# Designing a minibinder against an IPExxxVDY family protein

A phenylalanine on a short helix lies at the centre of this site on an IPExxxVDY family protein from Bacteroidota, flanked by a tyrosine and a charged loop. All structures and binding effects described here are computed, not measured, and may be mistaken.

Target sequence: MKKKKFVIDFDGHQDYTIFNITSSQPDFRIAYLLNKHLGLQLQRDENMLVKKSSNSDPQQFSFFSYTRDMRTTYYLIHDLSDQEPLIKNFFLLIHGFLIELEQNELVTTINKIPEILSVNQLNLIDKQSIRKSQNKSTELLNLILTELEYHILTIAKQKNETKIQLKQTDRERNKRLRSE

Starting binder, 63 residues: MIFKLTEDFDKDEMKFLIKYLGVDPKTGKIKDKSFKKYAEEQSKKYFGMSTDELFKKLKEKLN

Predicted structure:
Amino acid sequence: MKKKKFVIDFDGHQDYTIFNITSSQPDFRIAYLLNKHLGLQLQRDENMLVKKSSNSDPQQFSFFSYTRDMRTTYYLIHDLSDQEPLIKNFFLLIHGFLIELEQNELVTTINKIPEILSVNQLNLIDKQSIRKSQNKSTELLNLILTELEYHILTIAKQKNETKIQLKQTDRERNKRLRSE
Amino acid sequence: MIFKLTEDFDKDEMKFLIKYLGVDPKTGKIKDKSFKKYAEEQSKKYFGMSTDELFKKLKEKLN
């Protein structure tokens, strides 16, 4: 019997722990504060492009990432079109395994940061459940995760193109076409 | 909101800010064109100056 491979692992959504952080501070200060208080090394990379489904042109999101121990990756993103001066929303997305104790310690530590107004964990809802819940925030979150995964692949492809295509596997494809 | 480097930033955050702007610390140049546009927008929005001016002030305070 050919088993259907359960696509849930490649969807990636189940392996995320997601928080909404609110603050009046700009993205660079939030990233710095998270680094300082959580022991992370978030670094800015190319802005992420997000097409919101309902009523907007593509929006730019600031994008920070950090991979700890080659297993757990932290992403901090923020919609750059959001001009709200008092309550800005940031998504802290964590891909990989976090036990409940680690999640609780993270929330406790973030709550103690004076510049941060709130931190709340967001729940992922699978696509079948979404049609029952018409919640705008849930739809936006699923869109963000989809765009995040595309963005990560794009960044990885760019780095891979520079490094590996010069080294080994693409030599036969490209240089054979050149000589042919 | 406009920040003042001496009042709102310690030295560790100033070092982070240089990396955030994408500025080569030796030349003061930004390698990536998309980083350059974003860095200029943020420098104007939060510091009221160009990225080049902000980088020079950051170097002065870190010396």

That phenylalanine is the target's Phe28, and the charged loop includes its Arg44, Asp45 and Glu46. Each candidate is built on the best design so far and compared with it.

## The helices facing the site

K19R/Y38Q changes the binder's Lys19, which has no steady contact, and Tyr38, which hydrogen-bonds to target Asp27 and rests against Arg44 and Leu80. The candidate is a poorer predicted binder. Arg19 only grazes target Gln43, while Gln38 hydrogen-bonds to target Asn47, perhaps too little to replace the ring's contacts in this setting.

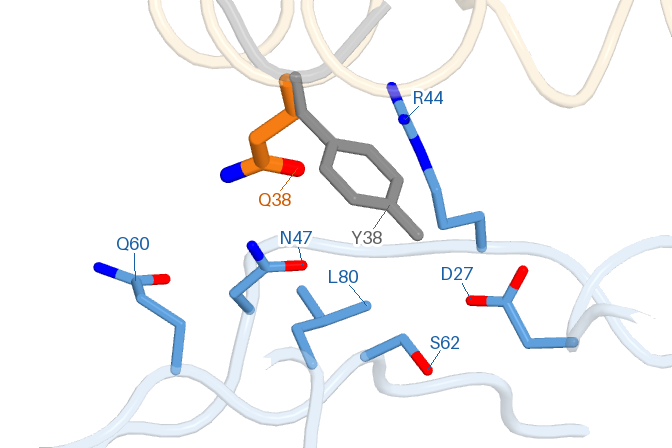
Y38Q near target Asp27, Arg44, Asn47 and Leu80, with the old side chain gray, the new one orange and target residues blue. Throughout, dashed lines are the polar contacts of just the one model drawn; the text counts only contacts that most of the models share.

F16N/F35Y/Y46K replaces the binder's Phe16, lying against target Phe28, Ala31 and Tyr32; Phe35, along the charged loop; and Tyr46, against target Pro26 and Phe28. A far poorer predicted binder results, with no reliable placement on the target. Putting polar groups into largely nonpolar contacts is a plausible cause.

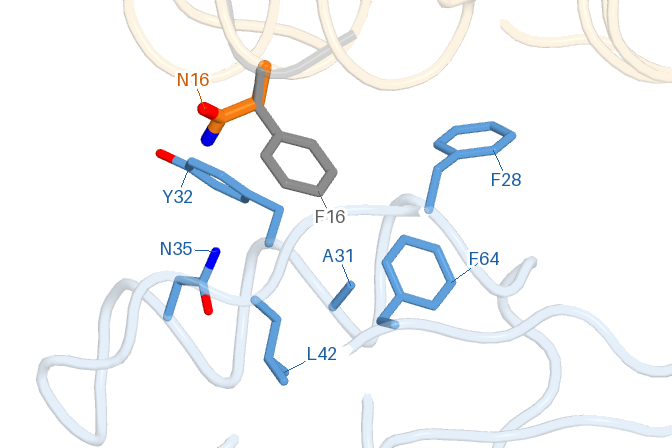
F16N, overlaid on the earlier pose, near target Phe28, Ala31 and Tyr32.

F16L/K45Y alters the same Phe16 and the binder's Lys45, which brushes target Gln83. This is a much poorer predicted binder. Tyr45 only skims the target, and Leu16 keeps target Tyr32 but loses Phe28 and Ala31, suggesting that hydrophobicity cannot replace the ring's reach.

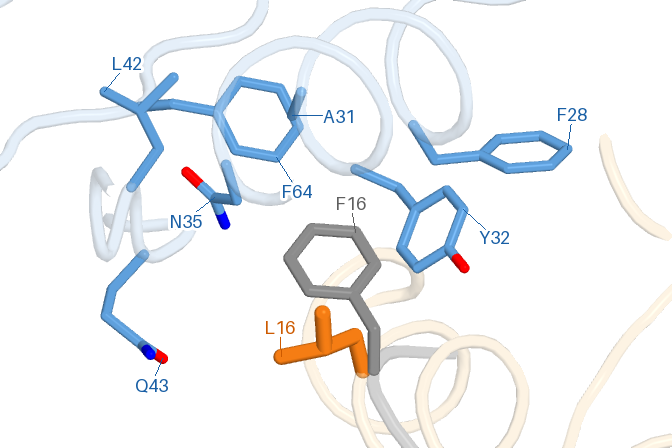
F16L beside target Phe28, Ala31 and Tyr32.

## Around the target's Phe28 and Arg29

F3I/D12N/F47Y changes the binder's Phe3, which covers target Pro26, Phe28 and Arg29; Asp12, against target Tyr32; and Phe47, against target Phe28. The candidate is a far poorer predicted binder and has no dependable pose. A smaller side chain and an added hydroxyl may disturb the enclosure of target Phe28.

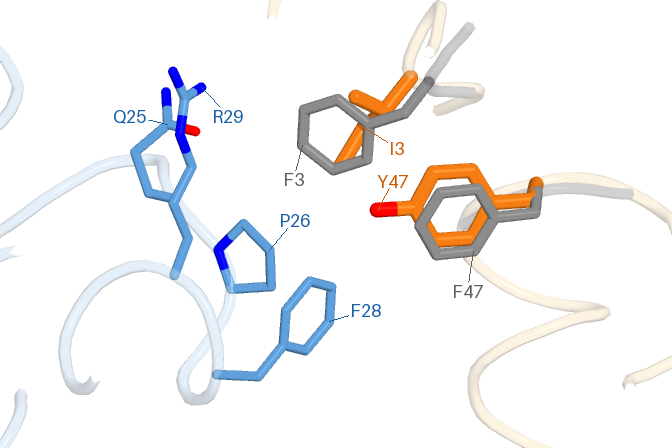
F3I and F47Y around target Pro26, Phe28 and Arg29.

In F9W/D10G/E13T, the outgoing Phe9 touches target Phe28, Asp10 hydrogen-bonds to target Tyr32, and Glu13 meets that tyrosine and forms a salt bridge with target Arg29. These substitutions give a much poorer predicted binder that cannot be confidently placed. Losing both acidic groups could be responsible, as could tryptophan's bulk.

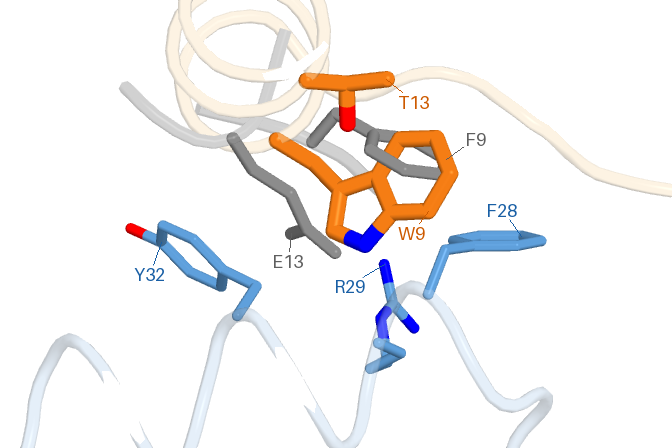
E13T and F9W, overlaid on the earlier pose, near target Phe28, Arg29 and Tyr32.

M1Q/Y38Q/Q42T revisits the binder's Tyr38, against target Asp27, Arg44 and Leu80. It also replaces Met1, which grazes target Ser24 and Gln25, and Gln42, which grazes target Asp27. The result is a better predicted binder and becomes the best design so far. Gln1 has no steady contact, Gln38 lies against target Arg44, and Thr42 reaches target Phe28, where its methyl group should suit the ring. Since Y38Q also appeared in a poorer candidate, the accompanying substitutions probably make the difference.

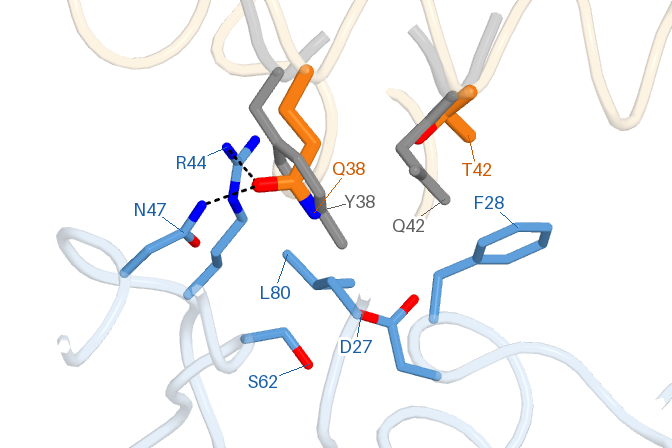
Y38Q and Q42T near target Asp27, Phe28 and Arg44.

## The aromatic patch and its rim

D12E/F16I/G22K changes the binder's Asp12 and Phe16, both against target Tyr32, and Gly22, which has no steady contact. It is a far poorer predicted binder. Glu12 retains the tyrosine and Lys22 skims the charged loop. Ile16, like leucine, loses target Phe28 and Ala31, a likely cost.

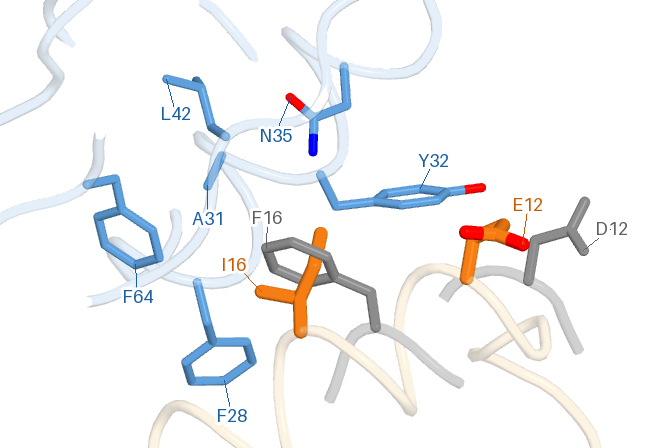
F16I and D12E near target Phe28, Ala31 and Tyr32.

F16M/F35H/Y46I replaces the binder's Phe16 and Tyr46, which flank target Phe28, and Phe35, now against target Arg44 and Asp45. Again the candidate is a much poorer predicted binder. No convincing pose emerges, possibly because several broad packing surfaces shrink together.

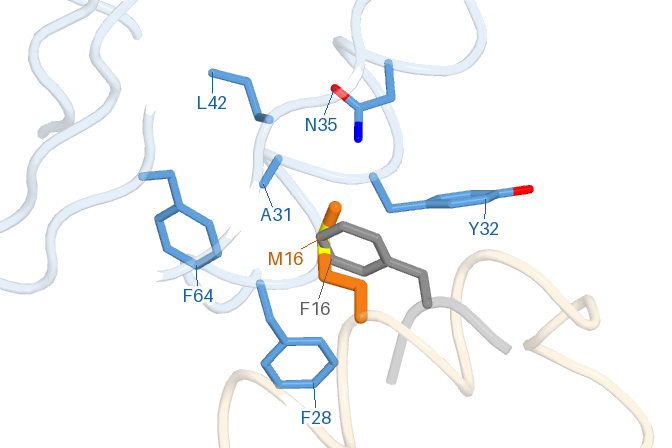
F16M near target Phe28, Ala31 and Tyr32.

L21M/K45E/Y46Q alters the binder's Leu21, without steady target contact; Lys45, now hydrogen-bonded to target Gln83; and Tyr46, against target Pro26 and Phe28. A far poorer predicted binder follows. Met21 and Glu45 make no lasting contact, and Gln46 keeps only target Pro26. Either the lost hydrogen bond or the lost Phe28 contact could contribute.

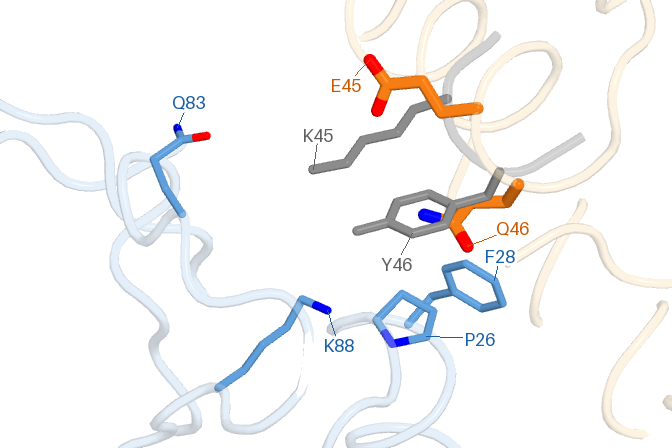
Y46Q and K45E near target Pro26, Phe28 and Gln83.

## The arginines and the charged loop

F9I/A39N changes the binder's Phe9, against target Phe28, and Ala39, which has no steady contact. This candidate is a better predicted binder, and both substitutions are kept. Ile9 merely brushes target Arg29, but Asn39 hydrogen-bonds to target Arg44. That bond may outweigh what is lost, including binder Tyr20's contacts with target Asp27.

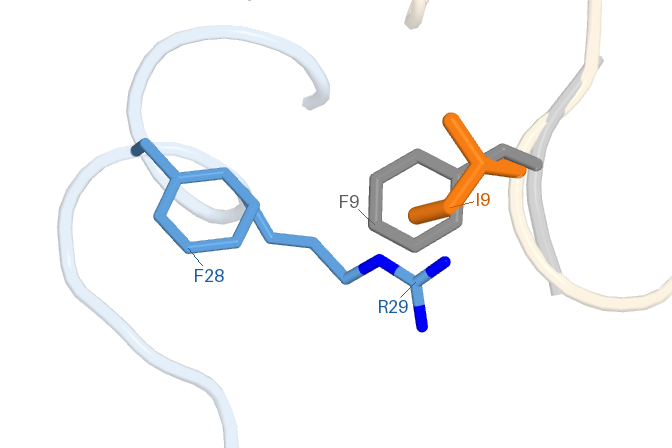
F9I beside target Phe28 and Arg29.

F3N/D12P/S34E replaces the binder's Phe3, over target Pro26, Phe28 and Arg29; Asp12, against target Tyr32; and Ser34, which grazes target Glu46. It proves a much poorer predicted binder, with no trustworthy pose. Removing the ring, putting proline in a helix and placing an acid near target Glu46 are all possible causes.

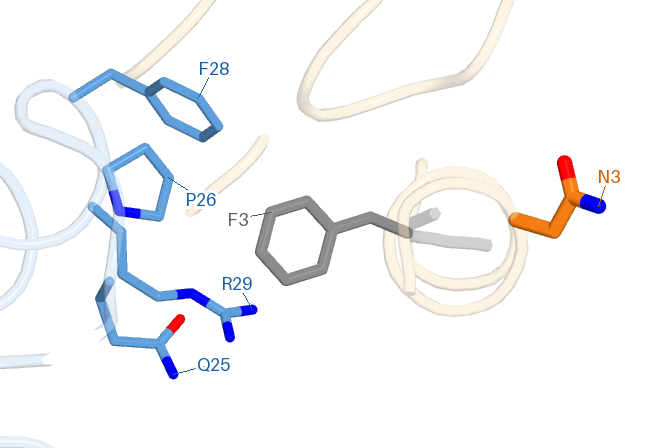
F3N, overlaid on the earlier pose, near target Pro26, Phe28 and Arg29.

D32K/K33E/Y46N changes the binder's Asp32, close to the like-charged target Glu46; Lys33, without steady contact; and Tyr46, against target Pro26 and Phe28. The candidate is a better predicted binder and is carried forward. Lys32 forms a salt bridge with target Asp45, while the binder's Ser34 and Phe35 regain contact with target Glu46. Glu33 stays clear of the target, and Asn46 retains the tyrosine's partners. Turning repulsion into attraction is the likeliest explanation, though it is not tested alone.

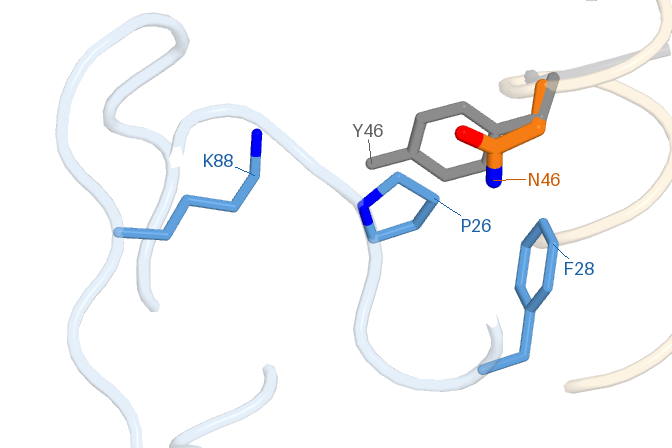
Y46N beside target Pro26 and Phe28.

N39Q/F55Y lengthens the binder's Asn39, hydrogen-bonded to target Arg44, and adds a hydroxyl to Phe55, which has no steady target contact. This makes a far poorer predicted binder. Gln39 only grazes the arginine, and binder Asp8 loses its backbone hydrogen bond to target Arg29. The longer amide may fit badly, or Tyr55, still away from the target, may disturb the binder's fold.

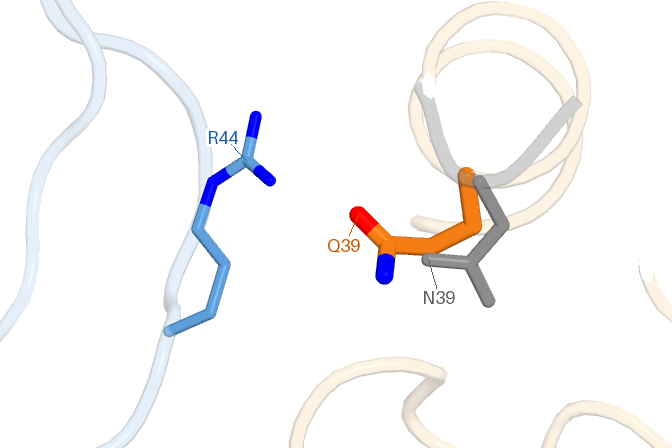
N39Q beside target Arg44, with the old binder overlaid on the new pose.

F3V/F35K replaces the binder's Phe3, over target Pro26, Phe28 and Arg29, and Phe35, along the charged loop. The outcome is a much poorer predicted binder in a shifted pose. Val3 scarcely reaches target Arg29, Lys35 sits near the like-charged target Arg44, and binder Lys32 loses its salt bridge. Lost packing and repulsion probably combine.

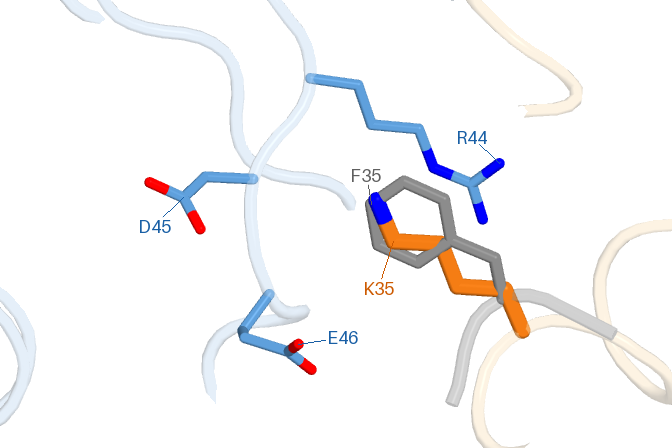
F35K beside target Arg44, Asp45 and Glu46.

## Between the target's Phe28 and Tyr32

F16M/L17M/Q38M changes the binder's Phe16 and Leu17, both against target Phe28, and Gln38, which now hydrogen-bonds to target Arg44 and Asn47 and touches Leu80. It is a far poorer predicted binder. Met17 preserves its contact, but Met16 keeps only target Tyr32, and Met38 meets target Arg44 and Asn47 without hydrogen bonds. Flexible methionine appears to replace neither ring nor amide well.

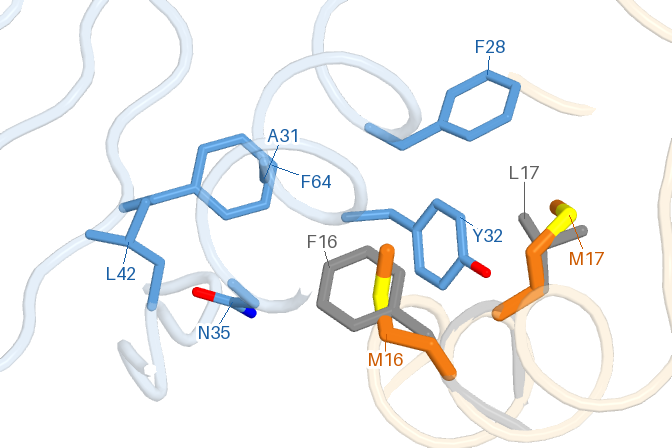
F16M and L17M near target Phe28, Ala31 and Tyr32.

F16V/F35W/T42L alters the binder's Phe16 and Thr42, both touching target Phe28, and Phe35 on the charged loop. This too is a much poorer predicted binder. Leu42 maintains its contact, Trp35 loses target Glu46, and Val16 reaches only target Tyr32, again suggesting an underfilled patch.

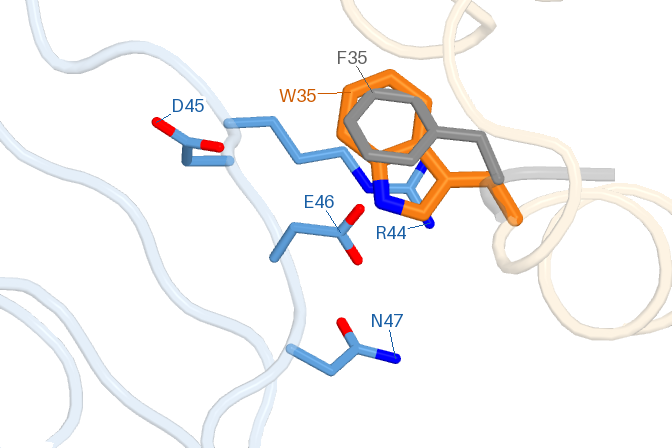
F35W beside target Arg44, Asp45 and Glu46.

## What the predictions favor

The best design overall carries M1Q/F9I/D32K/K33E/Y38Q/A39N/Q42T/Y46N. It is a far better predicted binder than the starting design, with a confidently modelled interface.

Final binder: QIFKLTEDIDKDEMKFLIKYLGVDPKTGKIKKESFKKQNEETSKKNFGMSTDELFKKLKEKLN

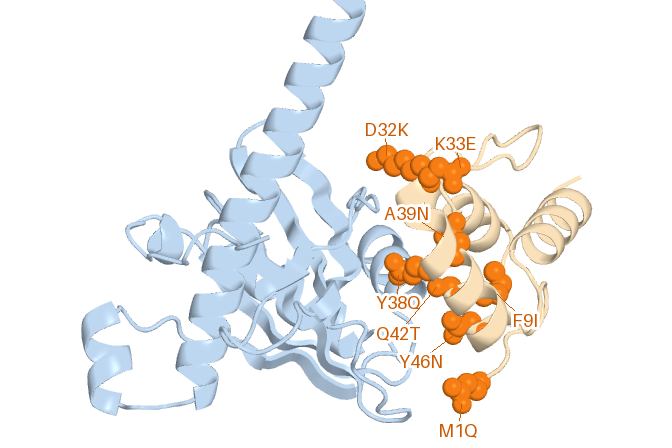
The final complex, with the target pale blue, the binder pale orange and side chains that differ from the start as orange spheres.

The predictions favor enclosing target Phe28 with the binder's Phe3, Phe16, Leu17, Tyr20 and Phe47, with compact Thr42 and Asn46 alongside. Phenylalanine seems best at binder positions 3, 16 and 35: every candidate replacing one is a far poorer predicted binder, although none does so alone. Rings appear dispensable at positions 9, 38 and 46.

Around this core, the models favor matched polar groups. The binder's Glu13 pairs with target Arg29, and its Asp10 hydrogen-bonds to target Tyr32. On the charged loop, binder Gln38 and Asn39 offer amides to Arg44, Lys32 pairs with Asp45, and Ser34 hydrogen-bonds to Glu46.

The changes to avoid, on these predictions, are smaller or aliphatic side chains at binder positions 3 and 16, a longer amide at 39, a positive charge beside target Arg44, and acids facing target Asp45 and Glu46.